# Reshaping a minibinder against a Fusibacter histidine phosphatase

The target is a histidine phosphatase family protein from an unclassified Fusibacter, possibly a single domain of it.

Target sequence: MVVQMTTIYLTRHGQTEWNLEGRSQGKLDSKLTELGRKQAQWLAERLQPISFDAVYTSTSGRTIETQEIIMAGKSVKTTRLEGLCEMDFGSWQGKLWDEVREENPKRYDDFWKNPSAFEPDCGESYATFVKRVNEALDEITQKHEGETILIVAHGGVLKAIYSQLQNIPLDEFWTQKPYMHSANLTIIERQEGSDTFLLQGCIDHYPEQEKAKFDY

Starting minibinder sequence: SKQREKVQKELKEVAEEMLKKYPDMDPKIKELAEKVKELAEKDYDKAFKLADKLLKAIEENEEEAEKMGKDMQKLAEIFFTMMILLYFQ

Every structure and every change in binding described here is computed, and none has been measured.

## The two ends of the binder

The first design carries S1R and E77K. Binder S1 hydrogen-bonds to the backbone of target L20 and rests on L20 and E21, while E77, in helix 5, forms a salt bridge with target K113. The pair is predicted to destabilize the complex. No reliable pose emerges, but replacing an attraction to K113 with a like charge is a plausible cause.

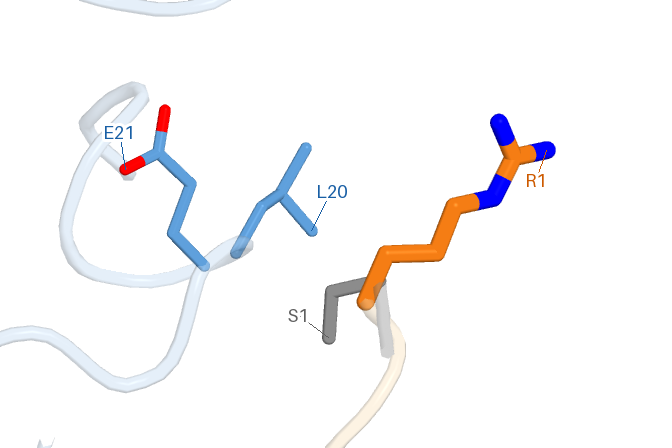
S1R beside target L20 and E21, with the old side chain gray, the new one orange and target residues blue. The close-ups each come from a single predicted structure, whose polar contacts are dashed; the text counts only contacts that most of the models share.

Next come Q3R, K6W, K49W and F80Q. In helix 1, Q3 hydrogen-bonds to the backbone of target E21, G22 and D98, and K6 pairs with D98. Binder K49 lies against target F214, and F80 against W112 and K113. The predicted loss is large. The model cannot place this binder with confidence, so blame is hard to assign.

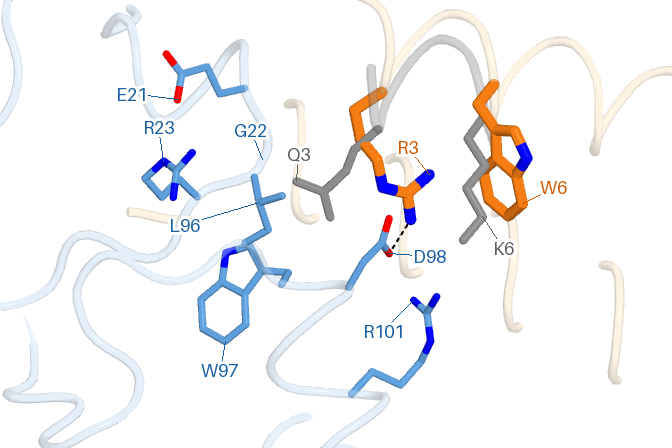
Q3R and K6W near target E21, G22, D98 and R101.

D43N and Y87K alter a loop aspartate paired with target K213 and a tail tyrosine lying on target Y179, M180 and H181. This design is predicted to bind far more weakly. It has no dependable pose, though the chemistry suggests a lost salt bridge and a positive charge brought near target R12.

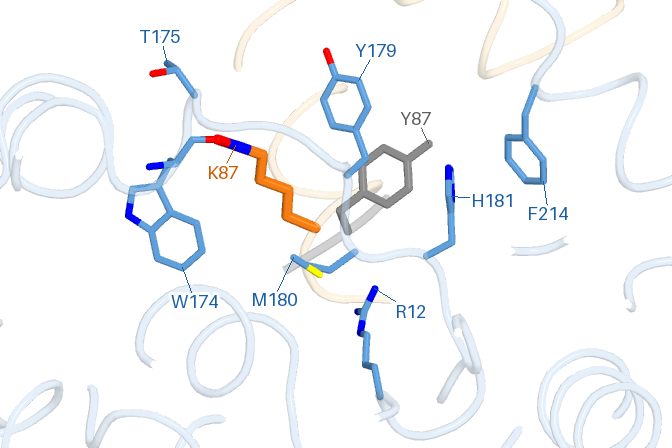
Y87K among target R12, Y179, M180 and H181.

S1F, E77D, Y87I and Q89W revisit three positions and add the terminal glutamine, which hydrogen-bonds to target R12, H13, R23 and Q25. The result is inferior by the score. Binder D77 keeps the salt bridge, but F1 loses its hydrogen bond, I87 leaves target H181, and W89 trades its polar network for contact with target W97. The missing hydrogen bonds may explain the loss.

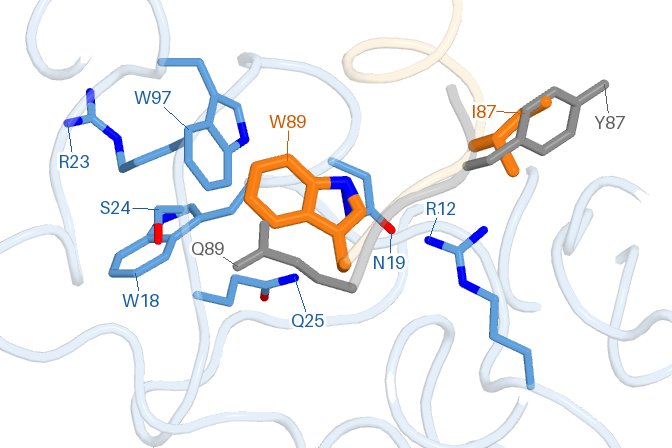
Q89W and Y87I with target R12, R23, Q25 and W97.

K49F and Y87G replace the helix 3 lysine on target F214 and the tyrosine on target Y179, M180 and H181. By the model, this design is much more likely to bind, and it becomes the incumbent. Binder F49 reaches target Y179 and H181 as well as F214. The backbone of G87 keeps its bond to target R12 and adds one to N19, while binder F88 moves onto Y179 and M180. Glycine may free the tail to settle as the new ring covers an aromatic patch, though neither substitution is tested alone.

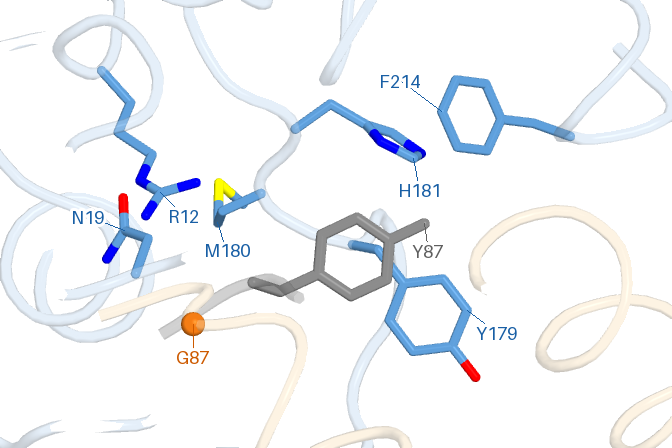
Y87G with target R12, N19, Y179, M180 and H181.

## Helix 5, the tail and the loop before helix 3

On this incumbent, D45G, K46A, T81I and L85E are tried together. Binder D45 lies on target K213 and F214, K46 on K213, and L85 on W97, while T81 only grazes target R101. The complex is predicted to be strongly destabilized, and no trustworthy pose results. Glycine may loosen helix 3, and glutamate is probably a poor partner for the W97 ring.

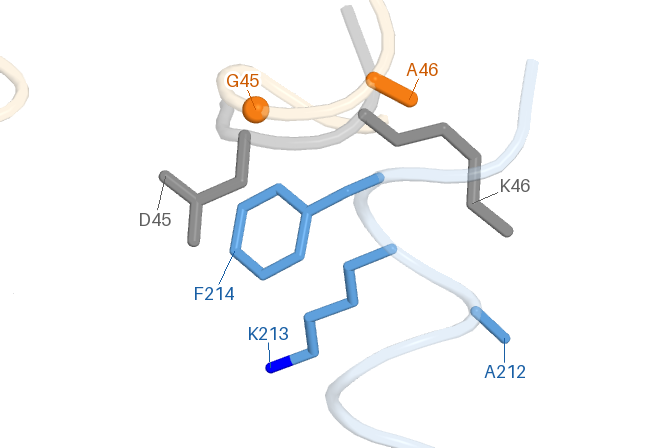
K46A and D45G beside target A212, K213 and F214.

The next design combines R4T, F79D, G87H and F88V. Binder R4 brushes target N19 and L20, and F79 brushes Y179. G87 bonds to target R12 and N19, and F88 covers Y179, M180 and H181. A large predicted loss follows. T4 gains a hydrogen bond to target L20, but D79 makes no lasting contact, H87 gives up the backbone bonds, and V88 shifts toward target W112 and W174. The tail seems to have slipped from its seat.

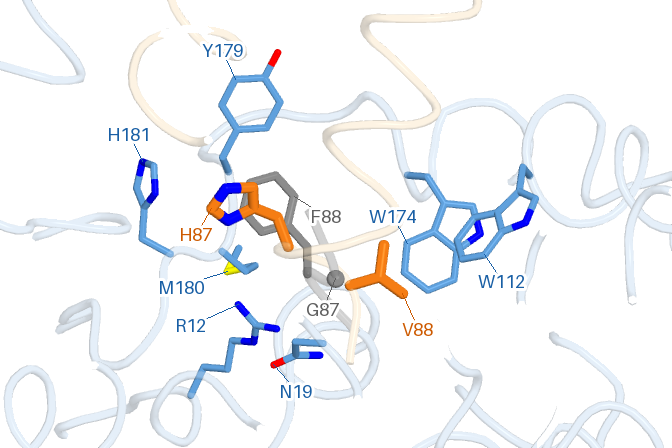
F88V and G87H amid target R12, N19, W112, W174 and Y179.

F79Y, F80I, L85R and F88D change the binder residue grazing target Y179 and those resting on W112, W97 and M180, respectively. The design is far inferior by the score. Its pose is uncertain, but charges at 85 and 88 probably suit these largely nonpolar surfaces badly.

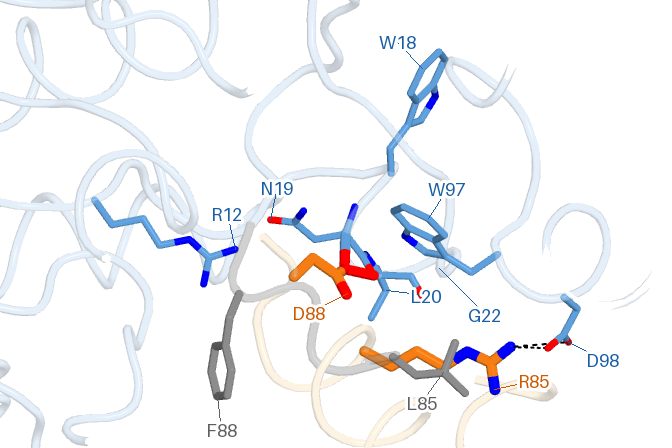
F88D and L85R near target R12, N19, G22 and W97.

D43S, D45G, F80H and Q89H follow. Binder D43 now only skims target K213, D45 lies on K213 and F214, and F80 on W112, K113 and T175. Q89 bonds to target R12 and touches W174. Binding is predicted to be much weaker. G45 nearly loses contact and H80 leaves target T175, while H89 exchanges the R12 bond for backbone bonds to target G155 and G156 and added tryptophan contacts. Those additions apparently cannot offset the losses.

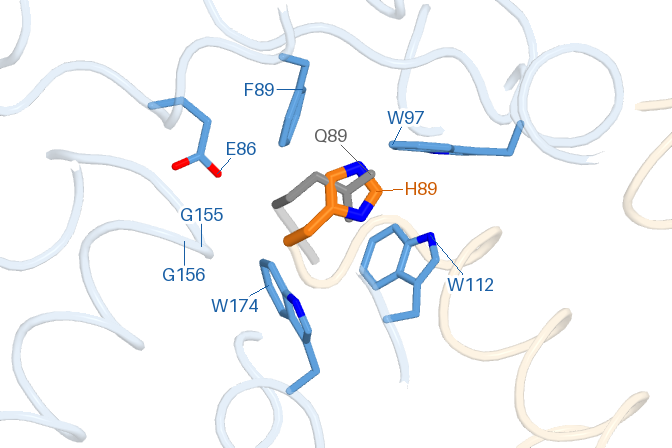
Q89H with target W97, W112, G155, G156 and W174.

K56E, F80M, T81R and F88Y come next. Binder K56 sits near the like charge of target K177, and T81 grazes R101. F80 rests on target W112, K113 and T175, and F88 on Y179, M180 and H181. This is a predicted gain, and all four substitutions pass into the new incumbent. E56 removes a repulsion, M80 keeps the same partners, and R81 lies against target R101 despite their shared charge. Y88 hydrogen-bonds to the backbone of target G155 and M180 and also touches W174. Better tail anchoring and charge relief are plausible reasons, but their shares cannot be separated.

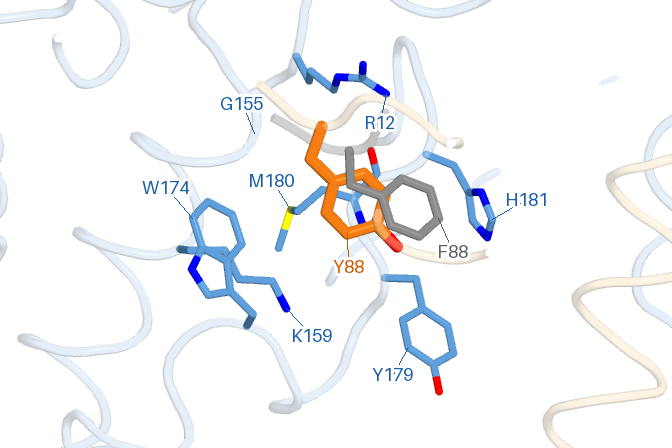
F88Y with target G155, W174, Y179 and M180.

## Helix 3 and the surrounding contacts

F49L and D52S both fall in helix 3. Binder F49 now lies along target F214, D215 and Y216, while D52 forms a salt bridge with target K177 and a hydrogen bond with Y179. The pair is predicted to bind more weakly. L49 retains only Y216 and S52 has no stable partner, so both shorter side chains probably leave useful surface unengaged.

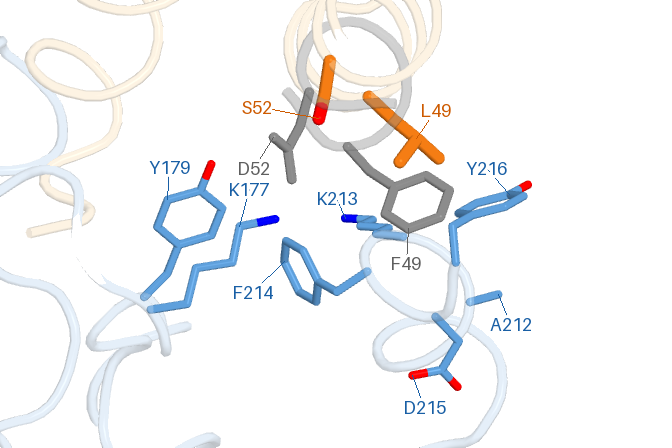
F49L and D52S facing target K177, Y179, F214 and Y216.

Q3E, K46E, F49K and I84L span three helices. Binder Q3 bonds to the backbone of target E21, G22 and D98, and K46 to that of A212 and D215. F49 covers the target's C-terminal residues, and I84 nestles among W97, Y108 and W112. The model finds this design far less likely to bind and offers no convincing pose. Glutamates normally cannot donate hydrogen bonds to backbone carbonyls, and E3 would also sit near acidic target residues.

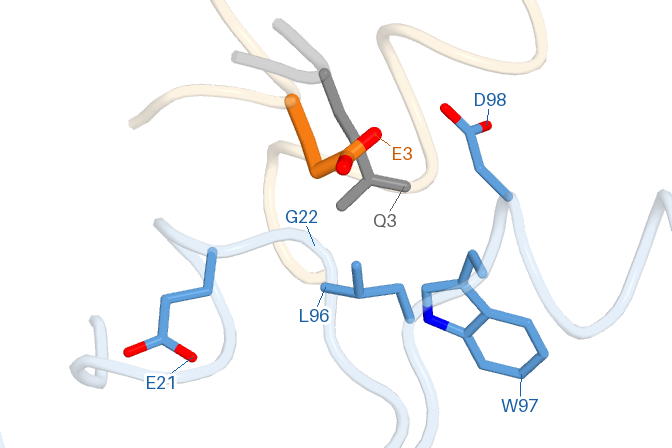
Q3E near target E21, G22 and D98.

K46I and L85D replace the lysine bonded to target A212 and D215 and the leucine on target W97. Together they are predicted to destabilize the complex greatly. I46 still touches target K213 but loses the hydrogen bonds, D85 makes only glancing contacts, and binder Q3 loses its backbone bonds too. The likely trouble is a nonpolar group where a donor served, and a charge where a nonpolar group served.

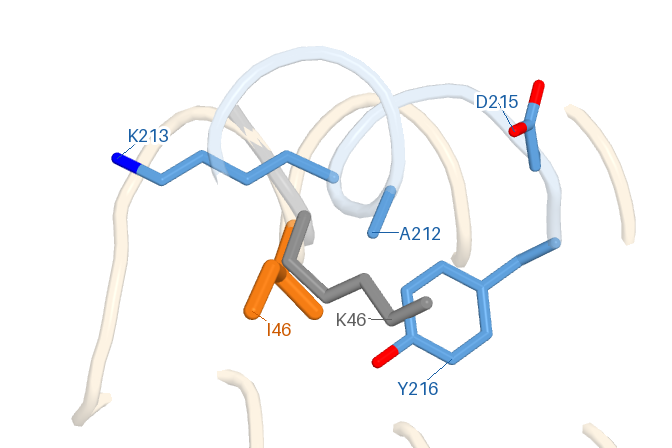
K46I beside target A212, K213 and D215.

Another design carries R4W, K35W, D45Y and F49R. Binder R4 skims target Q15, N19 and L20, and K35 skims Y216. D45 lies on target K213 and F214, and F49 on F214, D215 and Y216. The outcome is a large predicted loss. Neither tryptophan finds a firm partner, yet Y45 and R49 preserve the packing, and R49 even bonds to the D215 backbone. Binder S1 and L32 lose contacts, but these changes hardly explain a drop of this size.

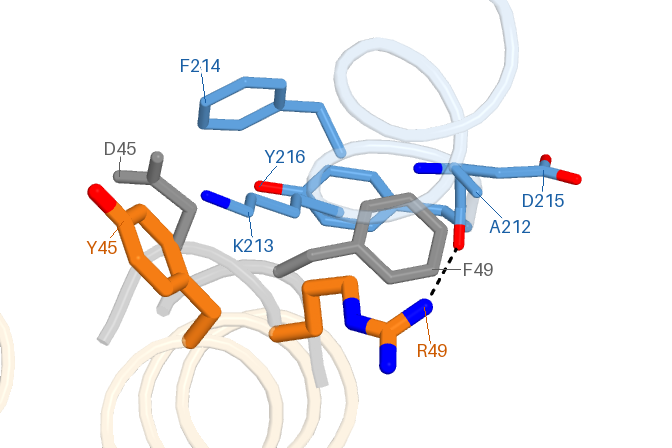
F49R and D45Y along target K213, F214, D215 and Y216.

R81Y and M83L alter the helix 5 residues lying on target R101 and on W174 and Y179, respectively. Predicted binding is essentially unchanged, so the incumbent stays. Y81 removes the like-charge pairing and hydrogen-bonds to target D98, while L83 adds contact with target T175. Both positions may be tolerant, or the effects may cancel.

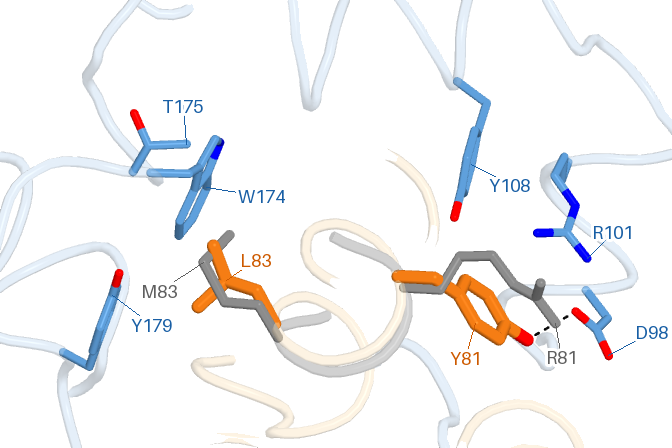
M83L and R81Y with target D98, R101, W174, T175 and Y179.

Q3N, F49Y, D52E and L86V are all conservative substitutions. Binder Q3 bonds to target E21, G22 and D98, and F49 covers F214 through Y216. D52 engages target K177 and Y179, and L86 grazes R12, N19 and H181. The design is inferior by the score. E52 keeps its partners, but N3 bonds only to E21, Y49 leaves D215, and V86 brushes only N19. The shorter reach of asparagine may contribute.

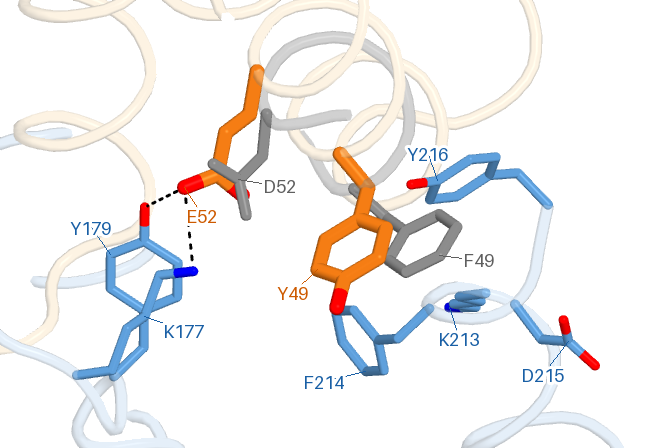
F49Y and D52E with target K177, Y179, F214 and Y216.

## What the target asks of a binder

The best design carries K49F, K56E, F80M, T81R, Y87G and F88Y. It is predicted to bind far more tightly than the start, with a confidently modelled interface.

Its sequence: SKQREKVQKELKEVAEEMLKKYPDMDPKIKELAEKVKELAEKDYDKAFFLADKLLEAIEENEEEAEKMGKDMQKLAEIFMRMMILLGYQ

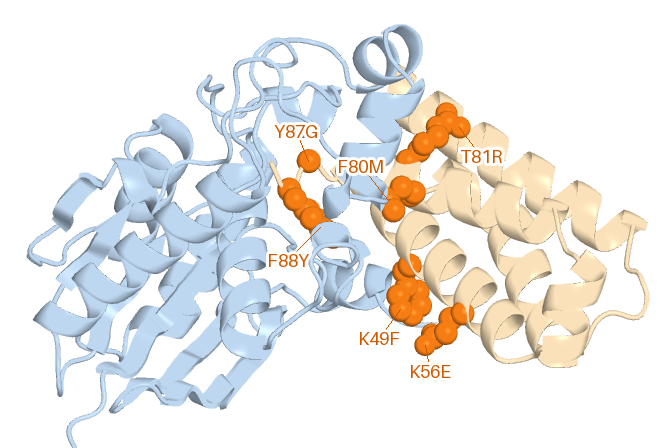
The whole complex, with the target pale blue, the binder pale orange and the side chains that differ from the start as orange spheres.

Because substitutions came in groups, preferences at single positions remain inferences. In the binder's tail, the predictions favor glycine at 87, bonded through its backbone to target R12 and N19, and tyrosine at 88, against target G155, W174, Y179 and M180. In helix 5 they favor nonpolar side chains at 80, 83, 84 and 85 facing target W97, W112 and W174, and an acid at 77 opposite K113.

Along helix 3, the model prefers phenylalanine at 49 on the target's C-terminal residues, a lysine donor at 46, an acid at 52 for target K177, and no positive charge at 56. Glutamine at 3 ties helix 1 to the target backbone.

The predictions argue against charges at 85 or 88, glycine at 45, restoring a side chain at 87, and giving up backbone hydrogen bonds for extra bulk.